Q: The target is an archaeal metallochaperone, possibly a single domain of it: MEERKVKLRIYGMTCDDCVRTVSRGLKNQEGVRDVKVSLKDGIGEVEFDPTKVSPEGLLKNKVFEKPSHYKATLMEQ

The starting nanobody, numbered sequentially along its chain, is: QLQLVESGGGLVQAGGSMRLSCAASRNIDFFSVGWHRQAPGKQRELVAKIQFDDTDYADSVKGRFTISRDNTKNTVYLQMNSLKVEDTAVYYCAALDDMNQREYWGQGTQVTVSS

In silico complex, binder last:
């Protein structure tokens, strides 16, 4: 029952619909437990099971995969 | 491409009810889908929208209109109750694919509320 939390810098979000799309895409990923996205700050906080997904694996989510408008990078914990 | 087809419009007496349907030609589960309306001589306005389980309504329709979706049928509904003459308009379904920055519109369905 391990859980880790990381912050993602998320680019391309300009509205609440954007936030909902990115949040749902991340939540659908195996190993992700919770997602909180700030439109104002362009930051997503992701709680996940590190035995199922890595921080790098979060960046490969379909919502960040081309041709998607959204991109993300890892931030310091 | 995505096609949206509205149905369910027509003539109804004030105080009555009507349900509009917007059928999509493919999966729209991630899309923000909204109903817009345009009365003659007025600007088009958003009436209601839904994305996943989140709904938003124009103040003029709160408590009277309900937006919902059935993902197994790729269809979004607008239940309109307690209709007023001022609800008379062409109603358009629009879907926003924000990931790919594409917006899709139906051709509209006429709703006419008679006194």
């Amino acid at each position: 029952m391990e859980e880790r939390k990381v912050k993602l810098r998320i680019y391309g979000m300009t509205c609440d619909d954007c936030v909902r799309t990115v949040s749902r895409g991340l939540k659908n990923q195996e190993g992700v437990r919770d997602v909180k996205v700030s439109l104002k700050d362009g930051i997503g906080e992701v709680e996940f099971d590190p035995t199922k997904v890595s921080p790098e694996g979060l960046l490969k989510n379909k919502v960040f995969e081309k041709p998607s408008h959204y991109k993300a990078t890892l931030m310091e914990q | 491409q995505l096609q949206l087809v509205e149905s369910g419009g027509g003539l109804v007496q004030a105080g009555g009810s009507m349900r509009l349907s917007c059928a999509a030609s493919r999966n729209i589960d991630f899309f923000s889908v909204g109903w817009h309306r345009q009365a003659p001589g007025k600007q088009r306005e958003l009436v209601a929208k839904i994305q996943f389980d989140d709904t938003d309504y124009a103040d003029s329709v709160k408590g009277r209109f309900t937006i919902s979706r059935d993902n197994t049928k790729n269809t979004v509904y607008l239940q309109m109750n307690s209709l007023k003459v001022e609800d008379t308009a062409v109603y358009y379904c629009a879907a926003l694919d924000d990931m790919n920055q594409r917006e899709y519109w139906g051709q509209g369905t006429q709703v006419t509320v008679s006194s």

A: The structures and outcomes discussed here are a model's predictions, unverified by measurement.

Q: Would the nanobody lose grip on the target with F30L in CDR1?

A: Yes, its predicted grip loosens sharply. Binder Phe30 lies against Arg24 and Gly25 on a target helix, and with leucine the model finds no reliable binding position. A broad, flat ring probably covers this surface better than a smaller, branched side chain.

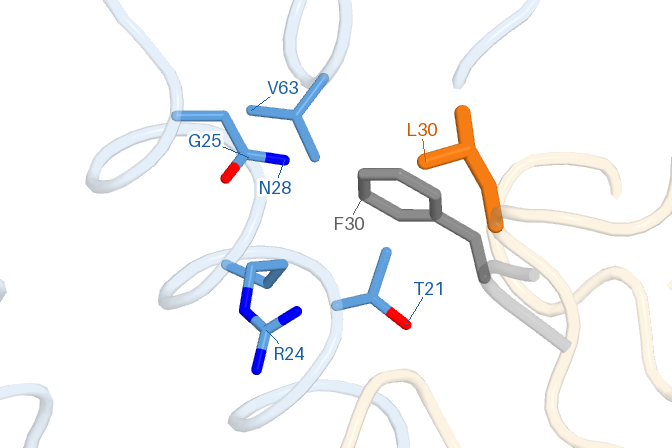
F30L near target Arg24 and Gly25, with the old side chain gray, the new one orange and target residues blue. Only one of the repeated predictions is pictured each time, with dashes for its possible hydrogen bonds; a bond that most other predictions lack is treated as absent in the text.

Q: Does D98H in CDR3 leave the target bound more firmly than the parent sequence does?

A: Yes, far more firmly in the prediction, and this candidate becomes the parent sequence. Binder Asp98 touches and hydrogen-bonds to target Thr21 and Tyr70, whereas histidine does both with target Asp17. Removing a negative charge near that aspartate may also help.

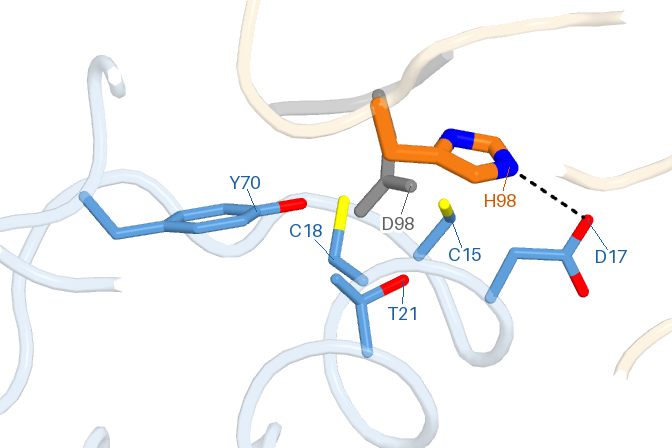
D98H with target Asp17, Thr21 and Tyr70.

Q: Does Q51Y in CDR2 weaken or strengthen the grip?

A: It greatly weakens the modelled grip. Binder Gln51 rests against target Asp17 and Arg20, hydrogen-bonding to Thr21 and the Asp17 backbone. The tyrosine candidate cannot be placed with confidence, perhaps because a rigid ring cannot reproduce those bonds.

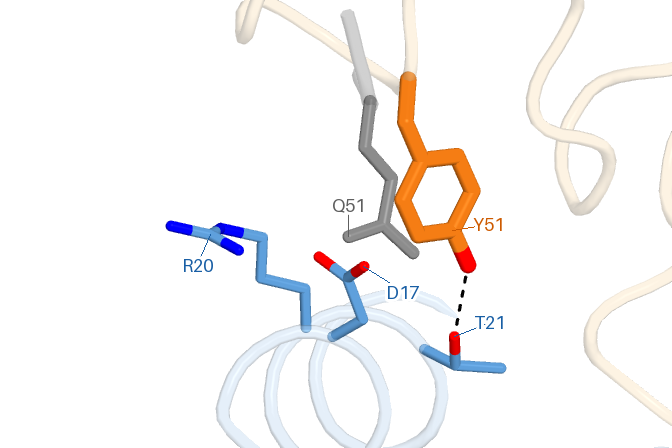
Q51Y with target Asp17, Arg20 and Thr21.

Q: Would you expect M99G in CDR3 to destabilise the complex?

A: Yes, the complex is likely much less stable. Binder Met99 nestles among target Thr21, Val63, Ser68 and Tyr70, and its backbone hydrogen-bonds to that of target His69. Glycine yields no dependable arrangement, plausibly because it removes the packing and makes the loop more flexible.

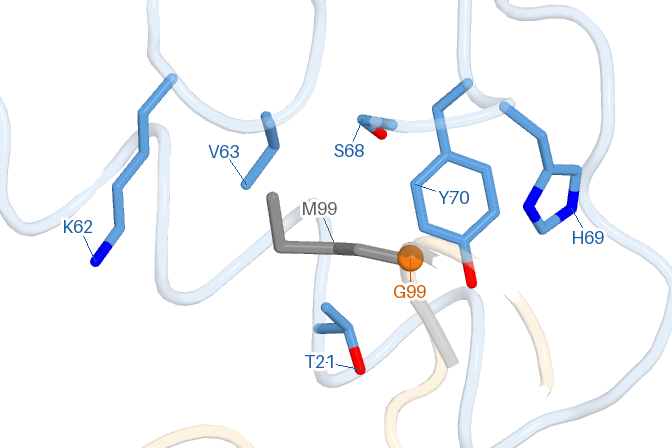
M99G laid onto the parent sequence's pose, with target Thr21, Val63, Ser68, His69 and Tyr70.

Q: How does the N100T candidate compare with the parent sequence in affinity?

A: Its predicted affinity is higher, so the mutation is kept alongside D98H. In CDR3, Asn100 only grazes target Pro67 and Ser68, while threonine settles against Pro67, whose nonpolar ring may suit its methyl group. Binder His98 also gains a backbone hydrogen bond with target Tyr70, though binder Met99 loses contact with target Thr21.

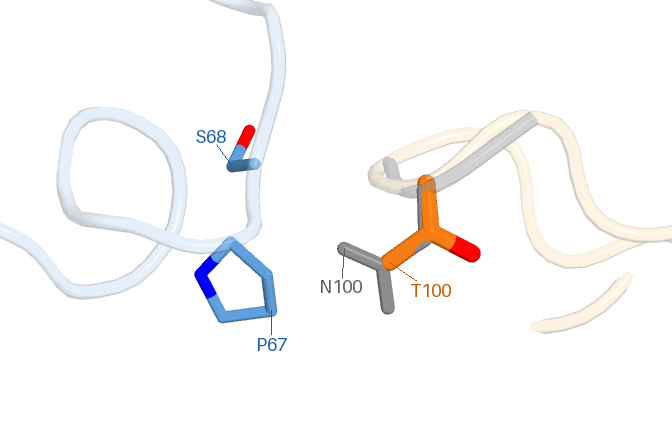
N100T with target Pro67 and Ser68.

Q: If the Q51R candidate were made, would it lose grip?

A: Yes, its computed grip loosens greatly, and no convincing complex emerges. Arginine probably disrupts glutamine's hydrogen bonds to the target helix, and it would bring positive charge close to target Arg20.

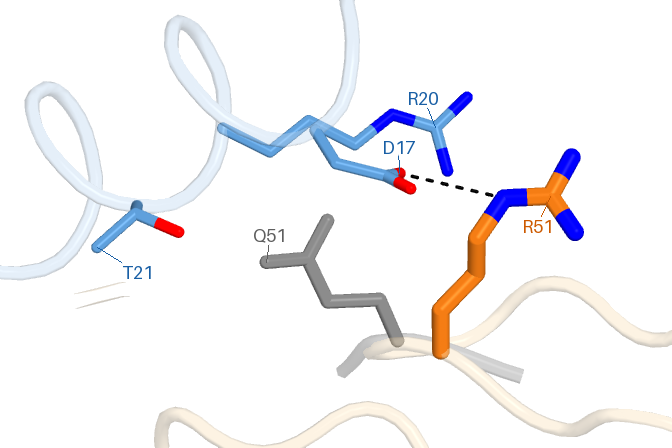
Q51R with target Asp17, Arg20 and Thr21.

Q: Does S32E in CDR1 leave the target more firmly bound?

A: No, far less firmly, according to the model. Binder Ser32 hydrogen-bonds to target Asp17, and with glutamate the nanobody has no trustworthy placement. A longer, negative side chain would probably crowd and repel that aspartate.

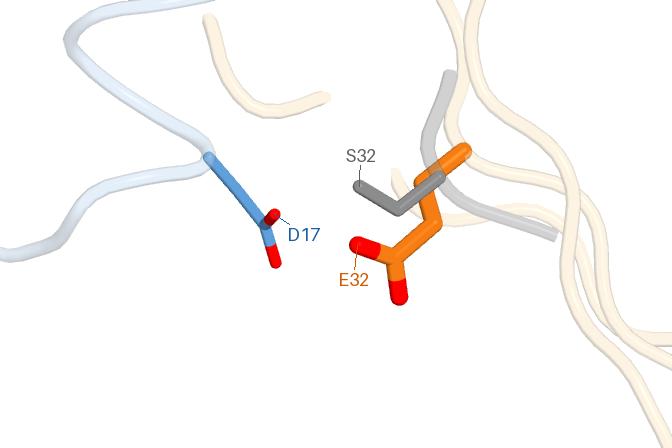
S32E with target Asp17.

Q: Does Q51A weaken or strengthen the grip?

A: It is predicted to weaken it severely, leaving the binding position uncertain. Alanine cannot make glutamine's hydrogen bonds to target Asp17 and Thr21. Since a small residue fails too, excess bulk alone seems unlikely to explain this position's sensitivity.

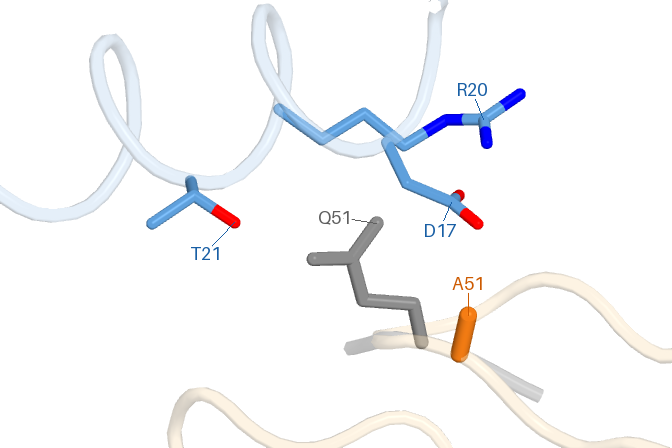
Q51A with target Asp17, Arg20 and Thr21.

Q: Would you expect F52I in CDR2 to destabilise the complex?

A: Yes, a large loss of stability is expected. Binder Phe52 spans target Arg20, Thr21 and Arg24, and isoleucine gives no reliable fit. An aromatic face can lie along arginine side chains in a way that a branched one probably cannot.

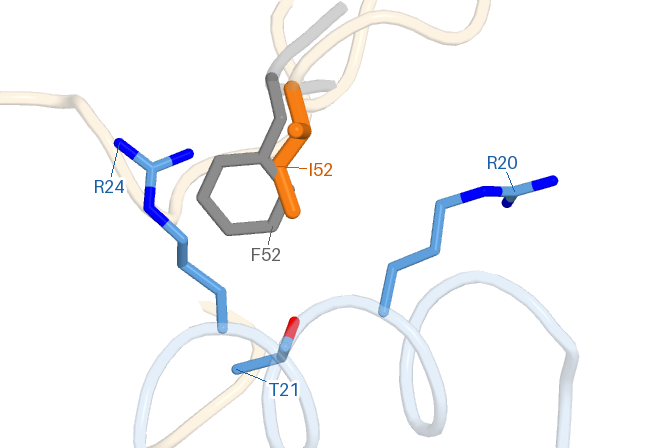
F52I with target Arg20, Thr21 and Arg24.

Q: How does H98R compare with the parent sequence in affinity?

A: It falls short in predicted affinity. Arginine replaces histidine's hydrogen bond to target Asp17 with a salt bridge and touches target Thr21, but loses a backbone hydrogen bond with target His69. Neighbouring binder Met99 also loses a bond to His69 and its packing against target Tyr70. These losses seem to outweigh the gains, which include binder Phe30 reaching target Thr21 and binder Gln101 bonding to target His69.

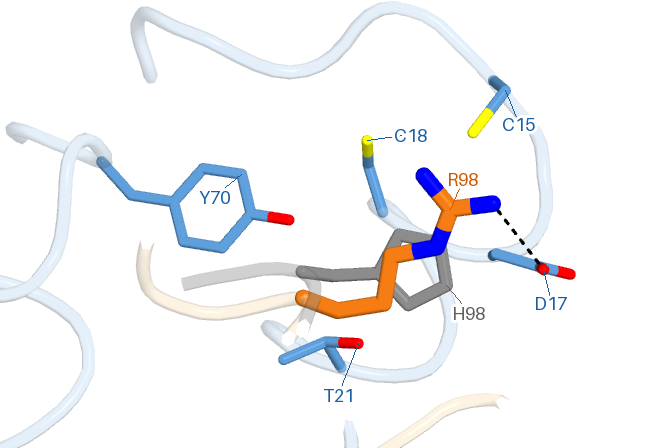
H98R with target Asp17, Thr21 and Tyr70.

Q: Would the nanobody lose grip with F30E?

A: Yes, its modelled grip loosens sharply. In the parent sequence, Phe30 covers target Arg24, Gly25 and Lys62. Glutamate trades that packing for a salt bridge to Lys62, while binder Gln101 gains a hydrogen bond to target His69. Those polar contacts apparently cannot replace the ring.

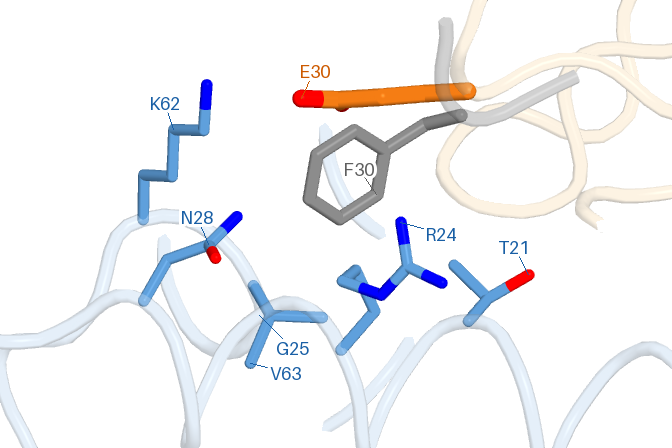
F30E with target Arg24, Gly25 and Lys62.

Q: Does M99Y leave the target more firmly bound?

A: No, predicted binding is far weaker, with no well-defined complex. Methionine fits against target Val63, Ser68 and Tyr70 while holding backbone bonds to target His69. Tyrosine may be too wide and rigid for the same fit.

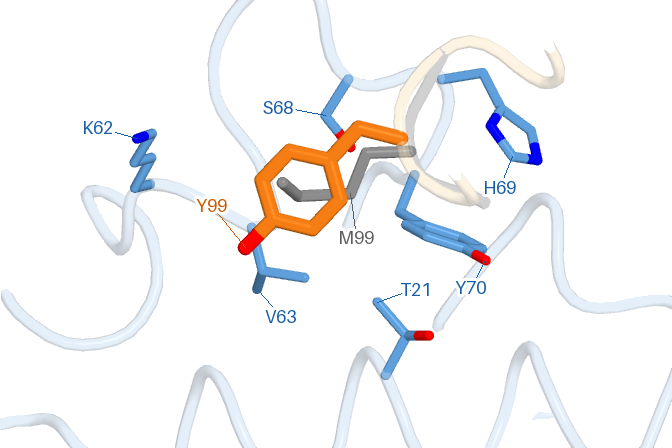
M99Y with target Val63, Ser68, His69 and Tyr70.

Q: With N100T now in the parent sequence, does M99G weaken or strengthen the grip?

A: It again weakens the computed grip greatly, and the placement is unresolved. The contact from binder Thr100 does not appear to make up for losing methionine's packing against target Val63, Ser68 and Tyr70.

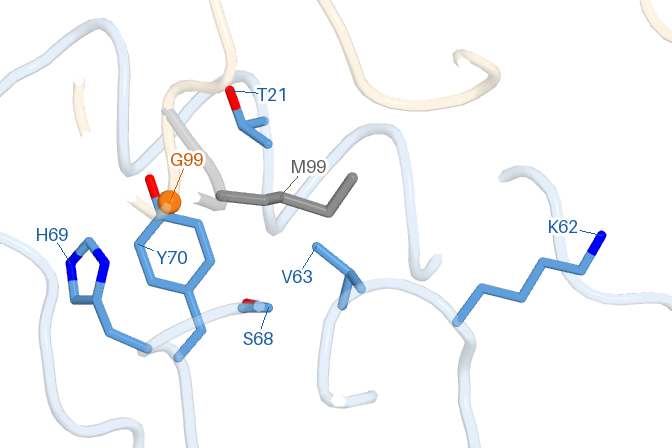
M99G with target Val63, Ser68, His69 and Tyr70.

Q: Would you expect F30Y to destabilise the complex?

A: No, predicted stability stays about the same, and the parent sequence keeps Phe30. Tyrosine preserves the packing against target Arg24, Gly25 and Lys62 and adds a hydrogen bond to target Asn28. However, binder Arg69 now sits near target Arg24, and their repulsion may offset that gain.

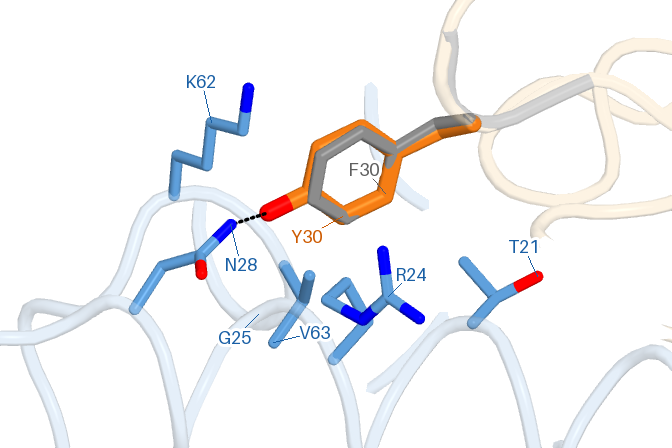
F30Y with target Arg24, Gly25, Asn28 and Lys62.

Q: How does S32T compare with the parent sequence in affinity?

A: It outperforms it in predicted affinity and is carried forward. Threonine keeps serine's hydrogen bond to target Asp17. Binder Phe30 gains contact with target Thr21, while binder His98 loses its hydrogen bond to target Asp17. The extra methyl group may adjust local packing, but the contacts do not clearly explain the gain.

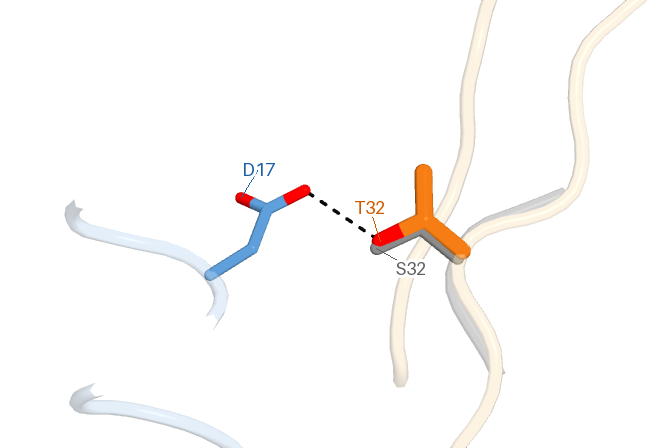
S32T with target Asp17.

Q: If the Q51N candidate were made, would it lose grip?

A: Yes, its expected grip loosens greatly. Asparagine still touches target Asp17 and forms a hydrogen bond to Arg20, but glutamine's bonds to target Thr21 and the Asp17 backbone disappear. Being one carbon shorter, it probably cannot reach them. Binder Asp54 also ends up near the like charge of target Asp17.

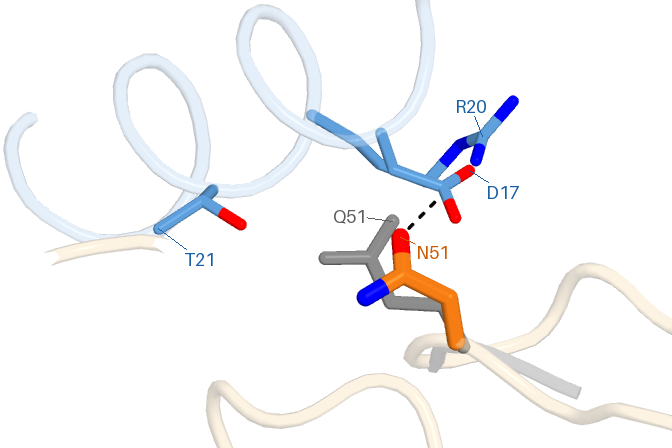
Q51N with target Asp17, Arg20 and Thr21.

Q: Which candidate ranks highest overall?

A: The one combining S32T, D98H and N100T, which ranks far above the start and has a confidently predicted interface: QLQLVESGGGLVQAGGSMRLSCAASRNIDFFTVGWHRQAPGKQRELVAKIQFDDTDYADSVKGRFTISRDNTKNTVYLQMNSLKVEDTAVYYCAALDHMTQREYWGQGTQVTVSS

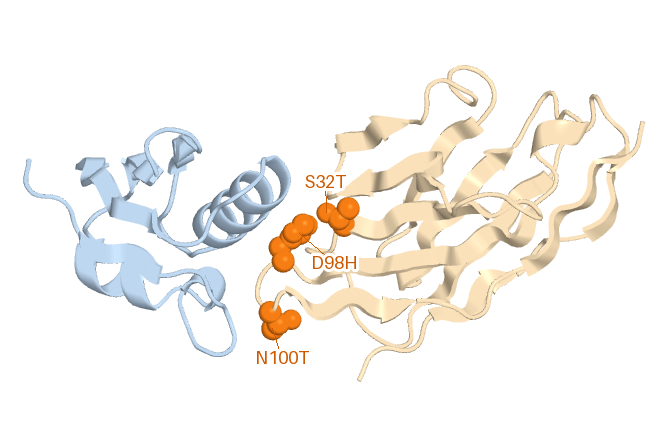
The whole final complex, with the target pale blue, the binder pale orange and the side chains changed by S32T, D98H and N100T as orange spheres.

Q: What does this target want from a binder?

A: The predictions favor aromatic rings against the target helix bearing Arg20, Thr21 and Arg24: phenylalanine or tyrosine at binder position 30, and phenylalanine at 52. Around target Asp17, they favor a small hydroxyl residue at binder position 32, preferably threonine, along with glutamine at 51 and histidine at 98. Binder Asp54 makes a salt bridge to target Arg20, though no mutation tests it. Along the target loop from Pro67 to Tyr70, they favor the binder's flexible Met99, with its backbone bonds intact, and Thr100 against the proline.

They disfavor acidic side chains near target Asp17, nonaromatic replacements for either ring, glycine or tyrosine at binder position 99, and every tested substitute for Gln51. A new salt bridge is also a poor predicted trade here when it costs packing or backbone hydrogen bonds.